The target was the HEPN domain-containing protein of Sulfobacillus thermosulfidooxidans.

Target sequence: MRERFSMNDPVKMWRAYAQEDLDVARHAVSVGWLNSACFHAQQCGEKWLKALLTYYGQPVPRSHDLDYLADLVEPFAKNVGDIREATLVLTEYAVSSRYPSPLEIDVDEAAQAVSYAQQIQEWAEVHLARSAD

Starting nanobody, numbered sequentially along the chain: QVQLQESGGGLVQAGGSLRLSCAASGSISSIKIMGWYRQAPGKEREFVAGITSRGSAIYADSVKGRFTISRDNDTVYLQMNSLKPEDTAVYYCAAAFNYFIRRESRVDYWGQGTQVTVSS

All structures and binding effects were computed from models rather than measured.

In terms of predicted binding, F100L in CDR3 was an improvement over the starting design and became the incumbent. The phenylalanine had rested against target E92 and Y93, whereas leucine lay against V89 and E92, perhaps fitting that helical surface more easily. Binder R106 also gained a hydrogen bond to the backbone of target E104.

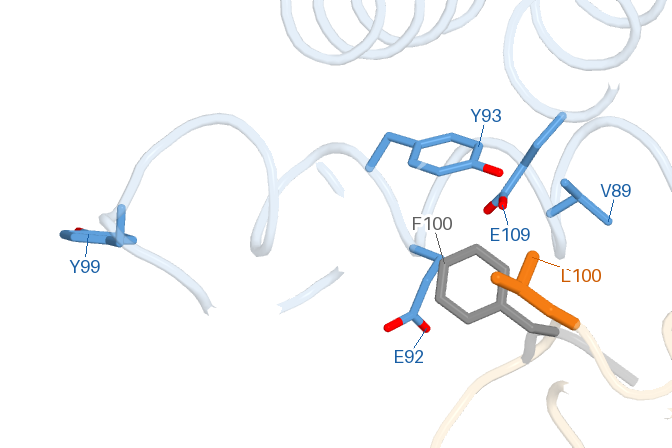
F100L beside target V89, E92 and Y93, with the old side chain gray, the new one orange and target residues blue. Each close-up shows one of several predicted models, with close polar atoms joined by dashes; a bond that most other predictions lack is treated as absent in the text.

Next came L100I with R106S, both in CDR3, and the predicted call was sharply reduced binding. Isoleucine touched target E92 but not V89, and serine gave up the arginine's contacts with target L103, E104 and E109. The pose shifted, and binder K32 lost its salt bridge to target E92. Either swap could have been responsible.

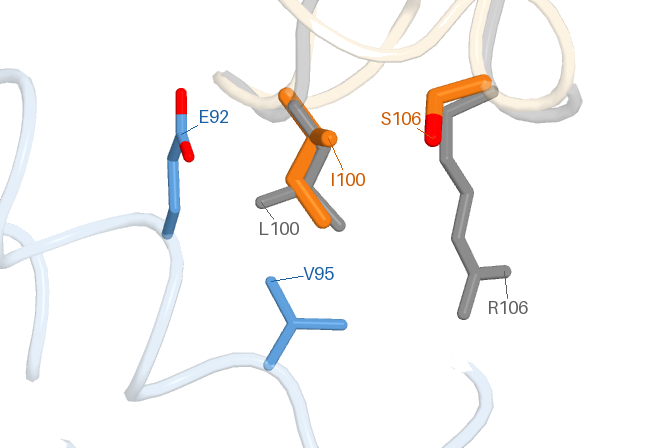
L100I and R106S with target E92 and V95, the old binder laid onto the new pose.

Against the target, the CDR2 variant A57T was predicted to perform on par with the incumbent, and it was not kept. Alanine had only grazed target R84 and threonine made no lasting contact, suggesting a peripheral position.

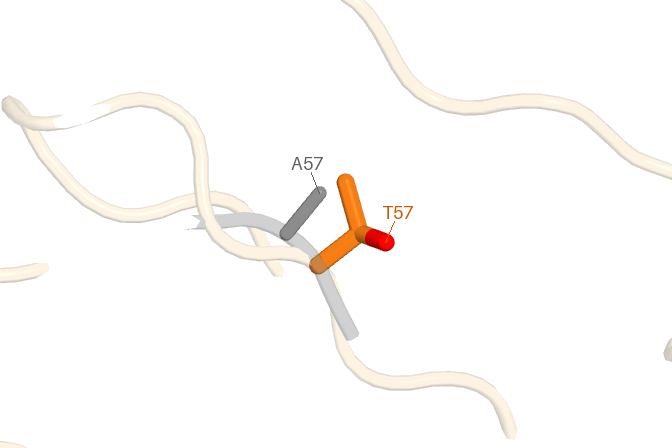
A57T, with no target residue close enough to draw.

Following R54E and S56G in CDR2 with N98Q and Y99R in CDR3, the modelled complex showed severely impaired binding. No reliable pose emerged. In the incumbent, R54 had formed salt bridges with target D67 and D71, so glutamate there may have been repelled. The other swaps, however, also altered residues touching target D67, L88 and E92.

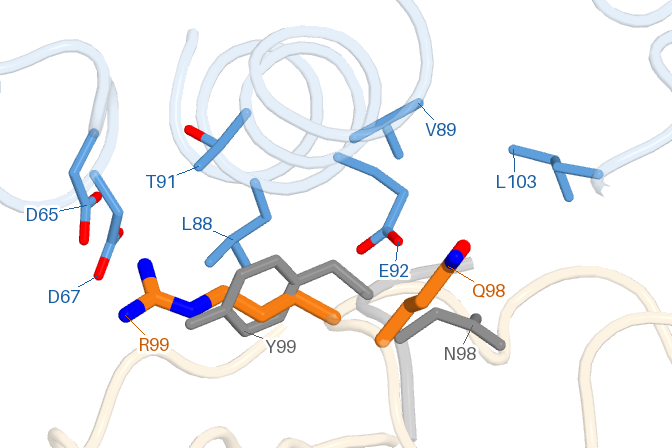
Y99R and N98Q laid onto the earlier pose, near target L88, T91 and E92.

There was reason to expect that T52D, S56Q, N98Y and R102F together made binding much weaker. This variant could not be placed with confidence either. Plausible costs included a charge at binder position 52, which had faced hydrophobic target L88, and removal of the salt bridge from binder R102 to target E85.

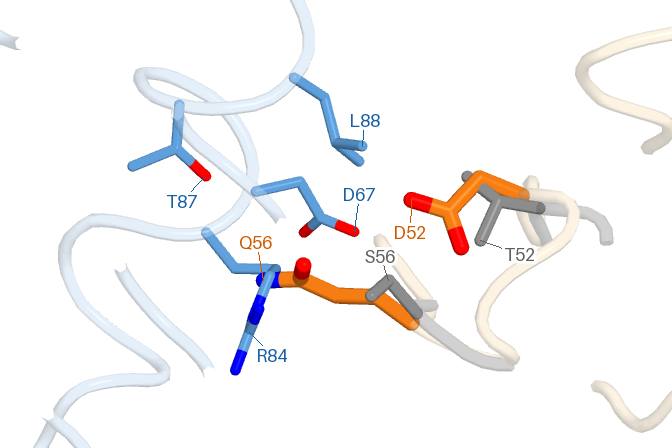
S56Q and T52D laid onto the earlier pose, near target D67, R84 and L88.

For predicted binding, A96L with E104L in CDR3 was a step forward, and both were carried on. Neither position touched the target steadily before or after. Binder I58 gained contact with target L88 and binder I101 with target E85, while other contacts lapsed, including binder L100 on target V89. The leucines may have reshaped the loop, but the contacts did not clearly explain the gain.

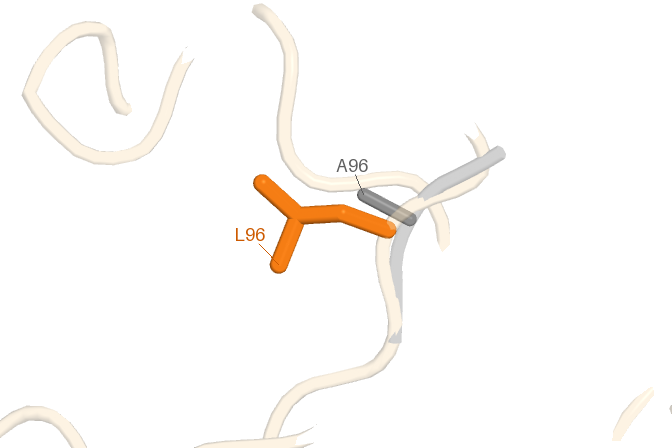
A96L, with no target residue near enough to show.

A57T was tried on this new incumbent, and the predicted call was no real change in binding. This time threonine brushed target R84 where alanine had made no steady contact, apparently too light a touch to matter. Alanine stayed.

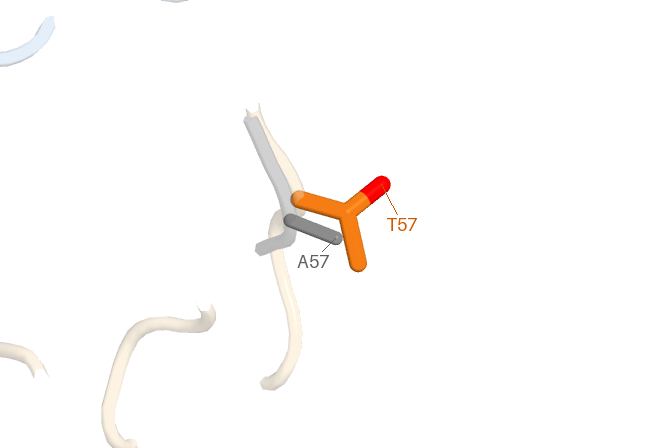
A57T, with no target residue within drawing range.

The CDR2 variant T52Y was predicted to perform far worse against the target than the incumbent. Tyrosine still met target L88, but its binder neighbors lost contacts: R54 with target Y68, S56 with target D67, and I58 with target L88. The large ring probably crowded a spot that threonine had fitted.

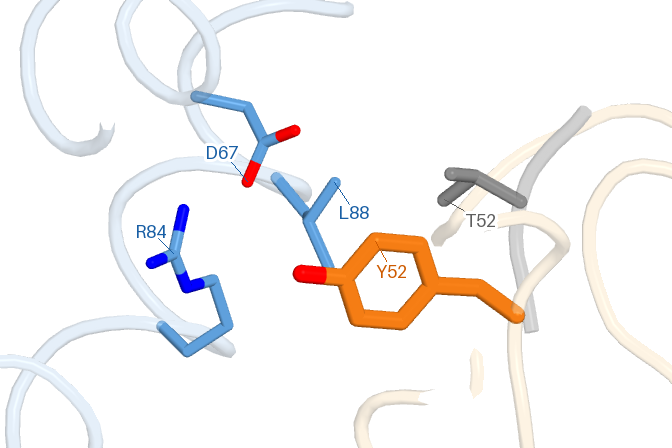
T52Y beside target D67, R84 and L88.

Following R102F in CDR3, the complex showed impaired predicted binding. Phenylalanine lay against target E85 as arginine had, but could not form its salt bridge, and binder I101 lost touch with the same glutamate. Charge pairing seemed to contribute something that bulk could not replace.

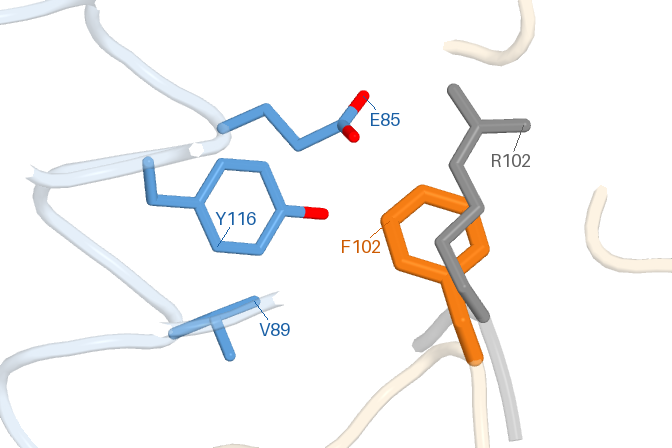
R102F beside target E85, V89 and Y116.

The CDR2 swap R54N was expected to make binding weaker. Arginine had paired with target D67 and D71 and leaned on Y68, while the short, neutral asparagine held none of them. Binder S56 also lost its hydrogen bond to target D67, so this acidic patch appeared to need a positive partner with reach.

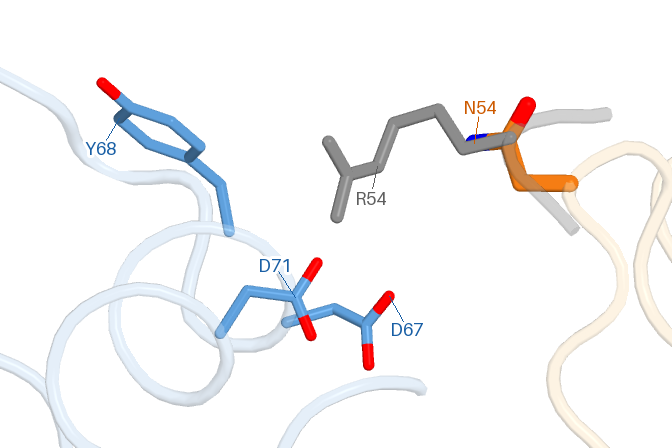
R54N beside target D67, Y68 and D71.

In terms of predicted binding, combining T52V, S56N, Y99R and L100W was a step backward. Valine kept contact with target L88, asparagine hydrogen-bonded to target D67 and D71, and arginine added a salt bridge to target E92. Tryptophan left E92 and spread across target V89, Y93, E109, Q112 and Y116. These richer contacts did not explain the loss.

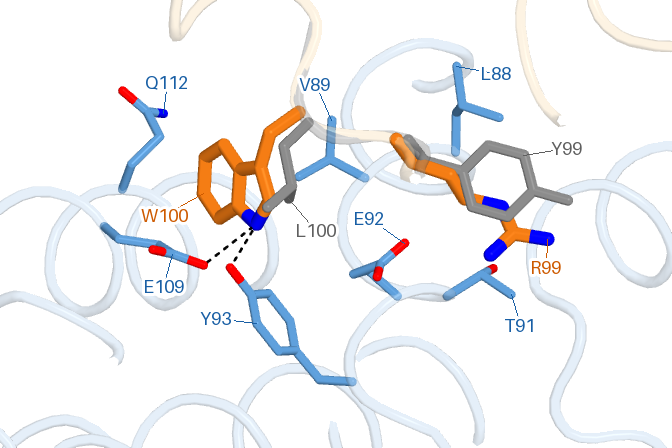
L100W and Y99R among target L88, V89, E92, Y93, E109 and Q112.

For I33L, S53G, A57T and R103K, spread over all three CDRs, the predicted call was enhanced binding, and the set became the incumbent. Binder positions 33 and 53 remained without steady contact, and T57 only skimmed target R84. Lysine kept the arginine's salt bridge to target D106 and still touched E109, though without pairing with its charge. The contacts offered no clear cause, and no single swap could be credited.

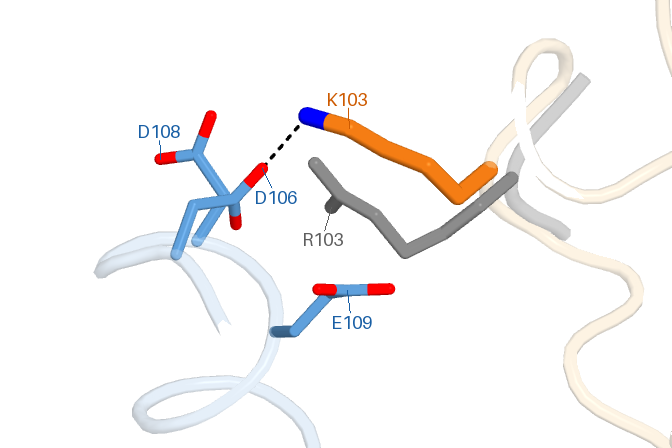
R103K beside target D106, D108 and E109.

Against the target, the CDR2 variant R54D with S56K was predicted to match the incumbent, which stayed. Aspartate put a like charge near target D67 and D71, but lysine took over the salt bridges to them, despite sitting close to positive target R84. Given the cost of R54N alone, this suggested that position 56 could supply the missing positive charge.

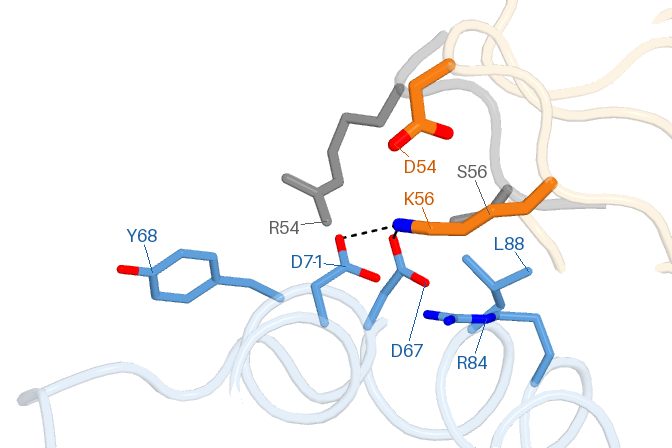
S56K and R54D near target D67, D71 and R84.

Following Y99W in CDR3, modelled binding was impaired. Tryptophan preserved the tyrosine's contacts with target L88 and E92, including the backbone hydrogen bond to E92, and also reached T91. The contacts left the decline unexplained, though the larger ring may have fitted less comfortably.

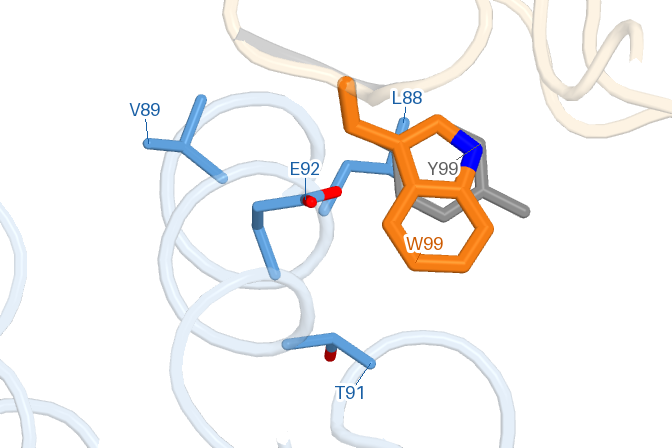
Y99W beside target L88, V89, T91 and E92.

There was reason to expect much weaker binding from R54K with N98D. Lysine kept the salt bridges to target D67 and D71 but lost Y68. Aspartate scarcely reached target E92, which also lost the backbone hydrogen bond from binder Y99 and contact with binder L100. Repulsion between the acids may have loosened CDR3, although N98D was not tested alone.

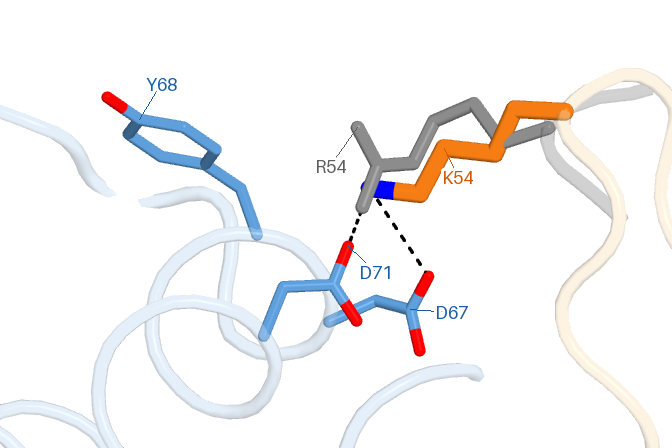
R54K beside target D67, Y68 and D71.

In predicted binding, T52M, R54Y, N98R and K103H together were a large step backward. Methionine stayed on target L88, but tyrosine gave up the salt bridges to target D67 and D71, and histidine the one to target D106. In a shifted pose, binder R98 engaged target E104 and E109 instead of E92. Those new contacts apparently could not offset the lost ones.

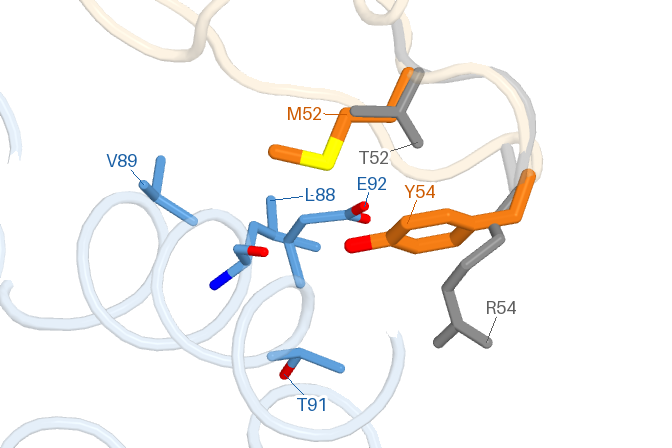
R54Y and T52M near target L88 and E92, the old binder laid onto the new pose.

For R54H with N98R, the predicted call was reduced binding. Binder R98 added a salt bridge to target E92, but binder L100 slipped off that residue, and histidine made no stable contact in place of those with target D67, Y68 and D71. As with R54N, leaving that patch without a positive partner was the likely cost.

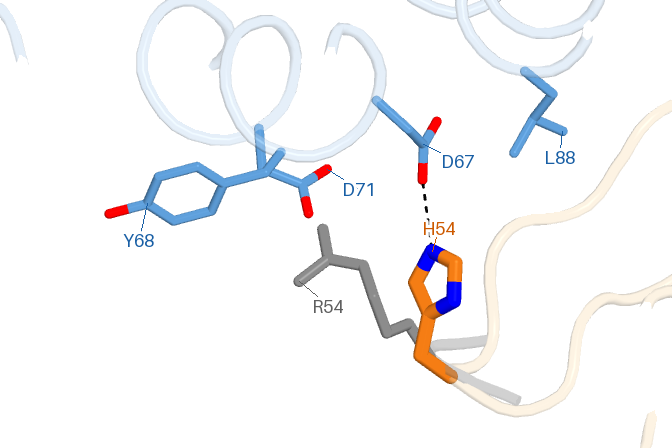
R54H near target D67, Y68, D71 and L88.

The best design overall carried I33L, S53G, A57T, A96L, F100L, R103K and E104L. Its interface was modelled with confidence, and it was predicted to bind far better than the starting nanobody.

Final sequence: QVQLQESGGGLVQAGGSLRLSCAASGSISSIKLMGWYRQAPGKEREFVAGITGRGSTIYADSVKGRFTISRDNDTVYLQMNSLKPEDTAVYYCAALFNYLIRKLSRVDYWGQGTQVTVSS

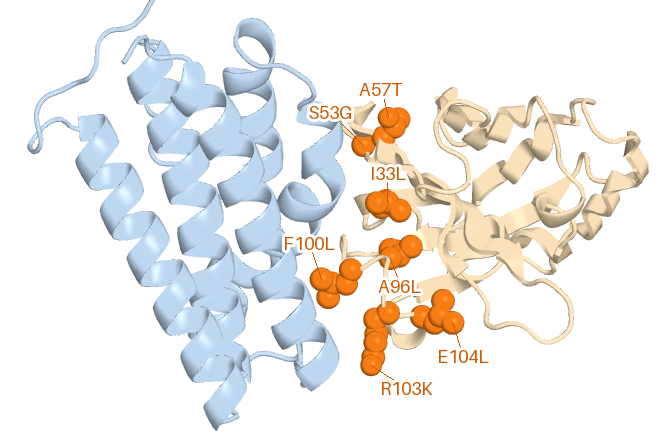
The whole final complex, with the target pale blue, the binder pale orange and side chains that differ from the start as orange spheres.

The predictions favored positive charges facing the target's acidic residues, around moderately sized side chains on its helix from E85 to Y93. Target D67 and D71 wanted a long cation, supplied by binder R54 or about equally by K56 alongside D54. Target E85 preferred arginine to phenylalanine at binder position 102. In the best design, binder K32, K103 and R106 also paired with target E92, D106 and E109 respectively, though none was tested alone.

Along target L88 to Y93, the models favored a small threonine at binder position 52, tyrosine over tryptophan at 99, and leucine over phenylalanine at 100. Neutral N98 was the safest choice for the binder beside target E92, since every replacement lost, albeit always alongside other swaps. The predictions argued against an aromatic ring at 52, against stripping target D67, D71 or E85 of a positive partner, and against choosing larger side chains merely because they touched more of the target.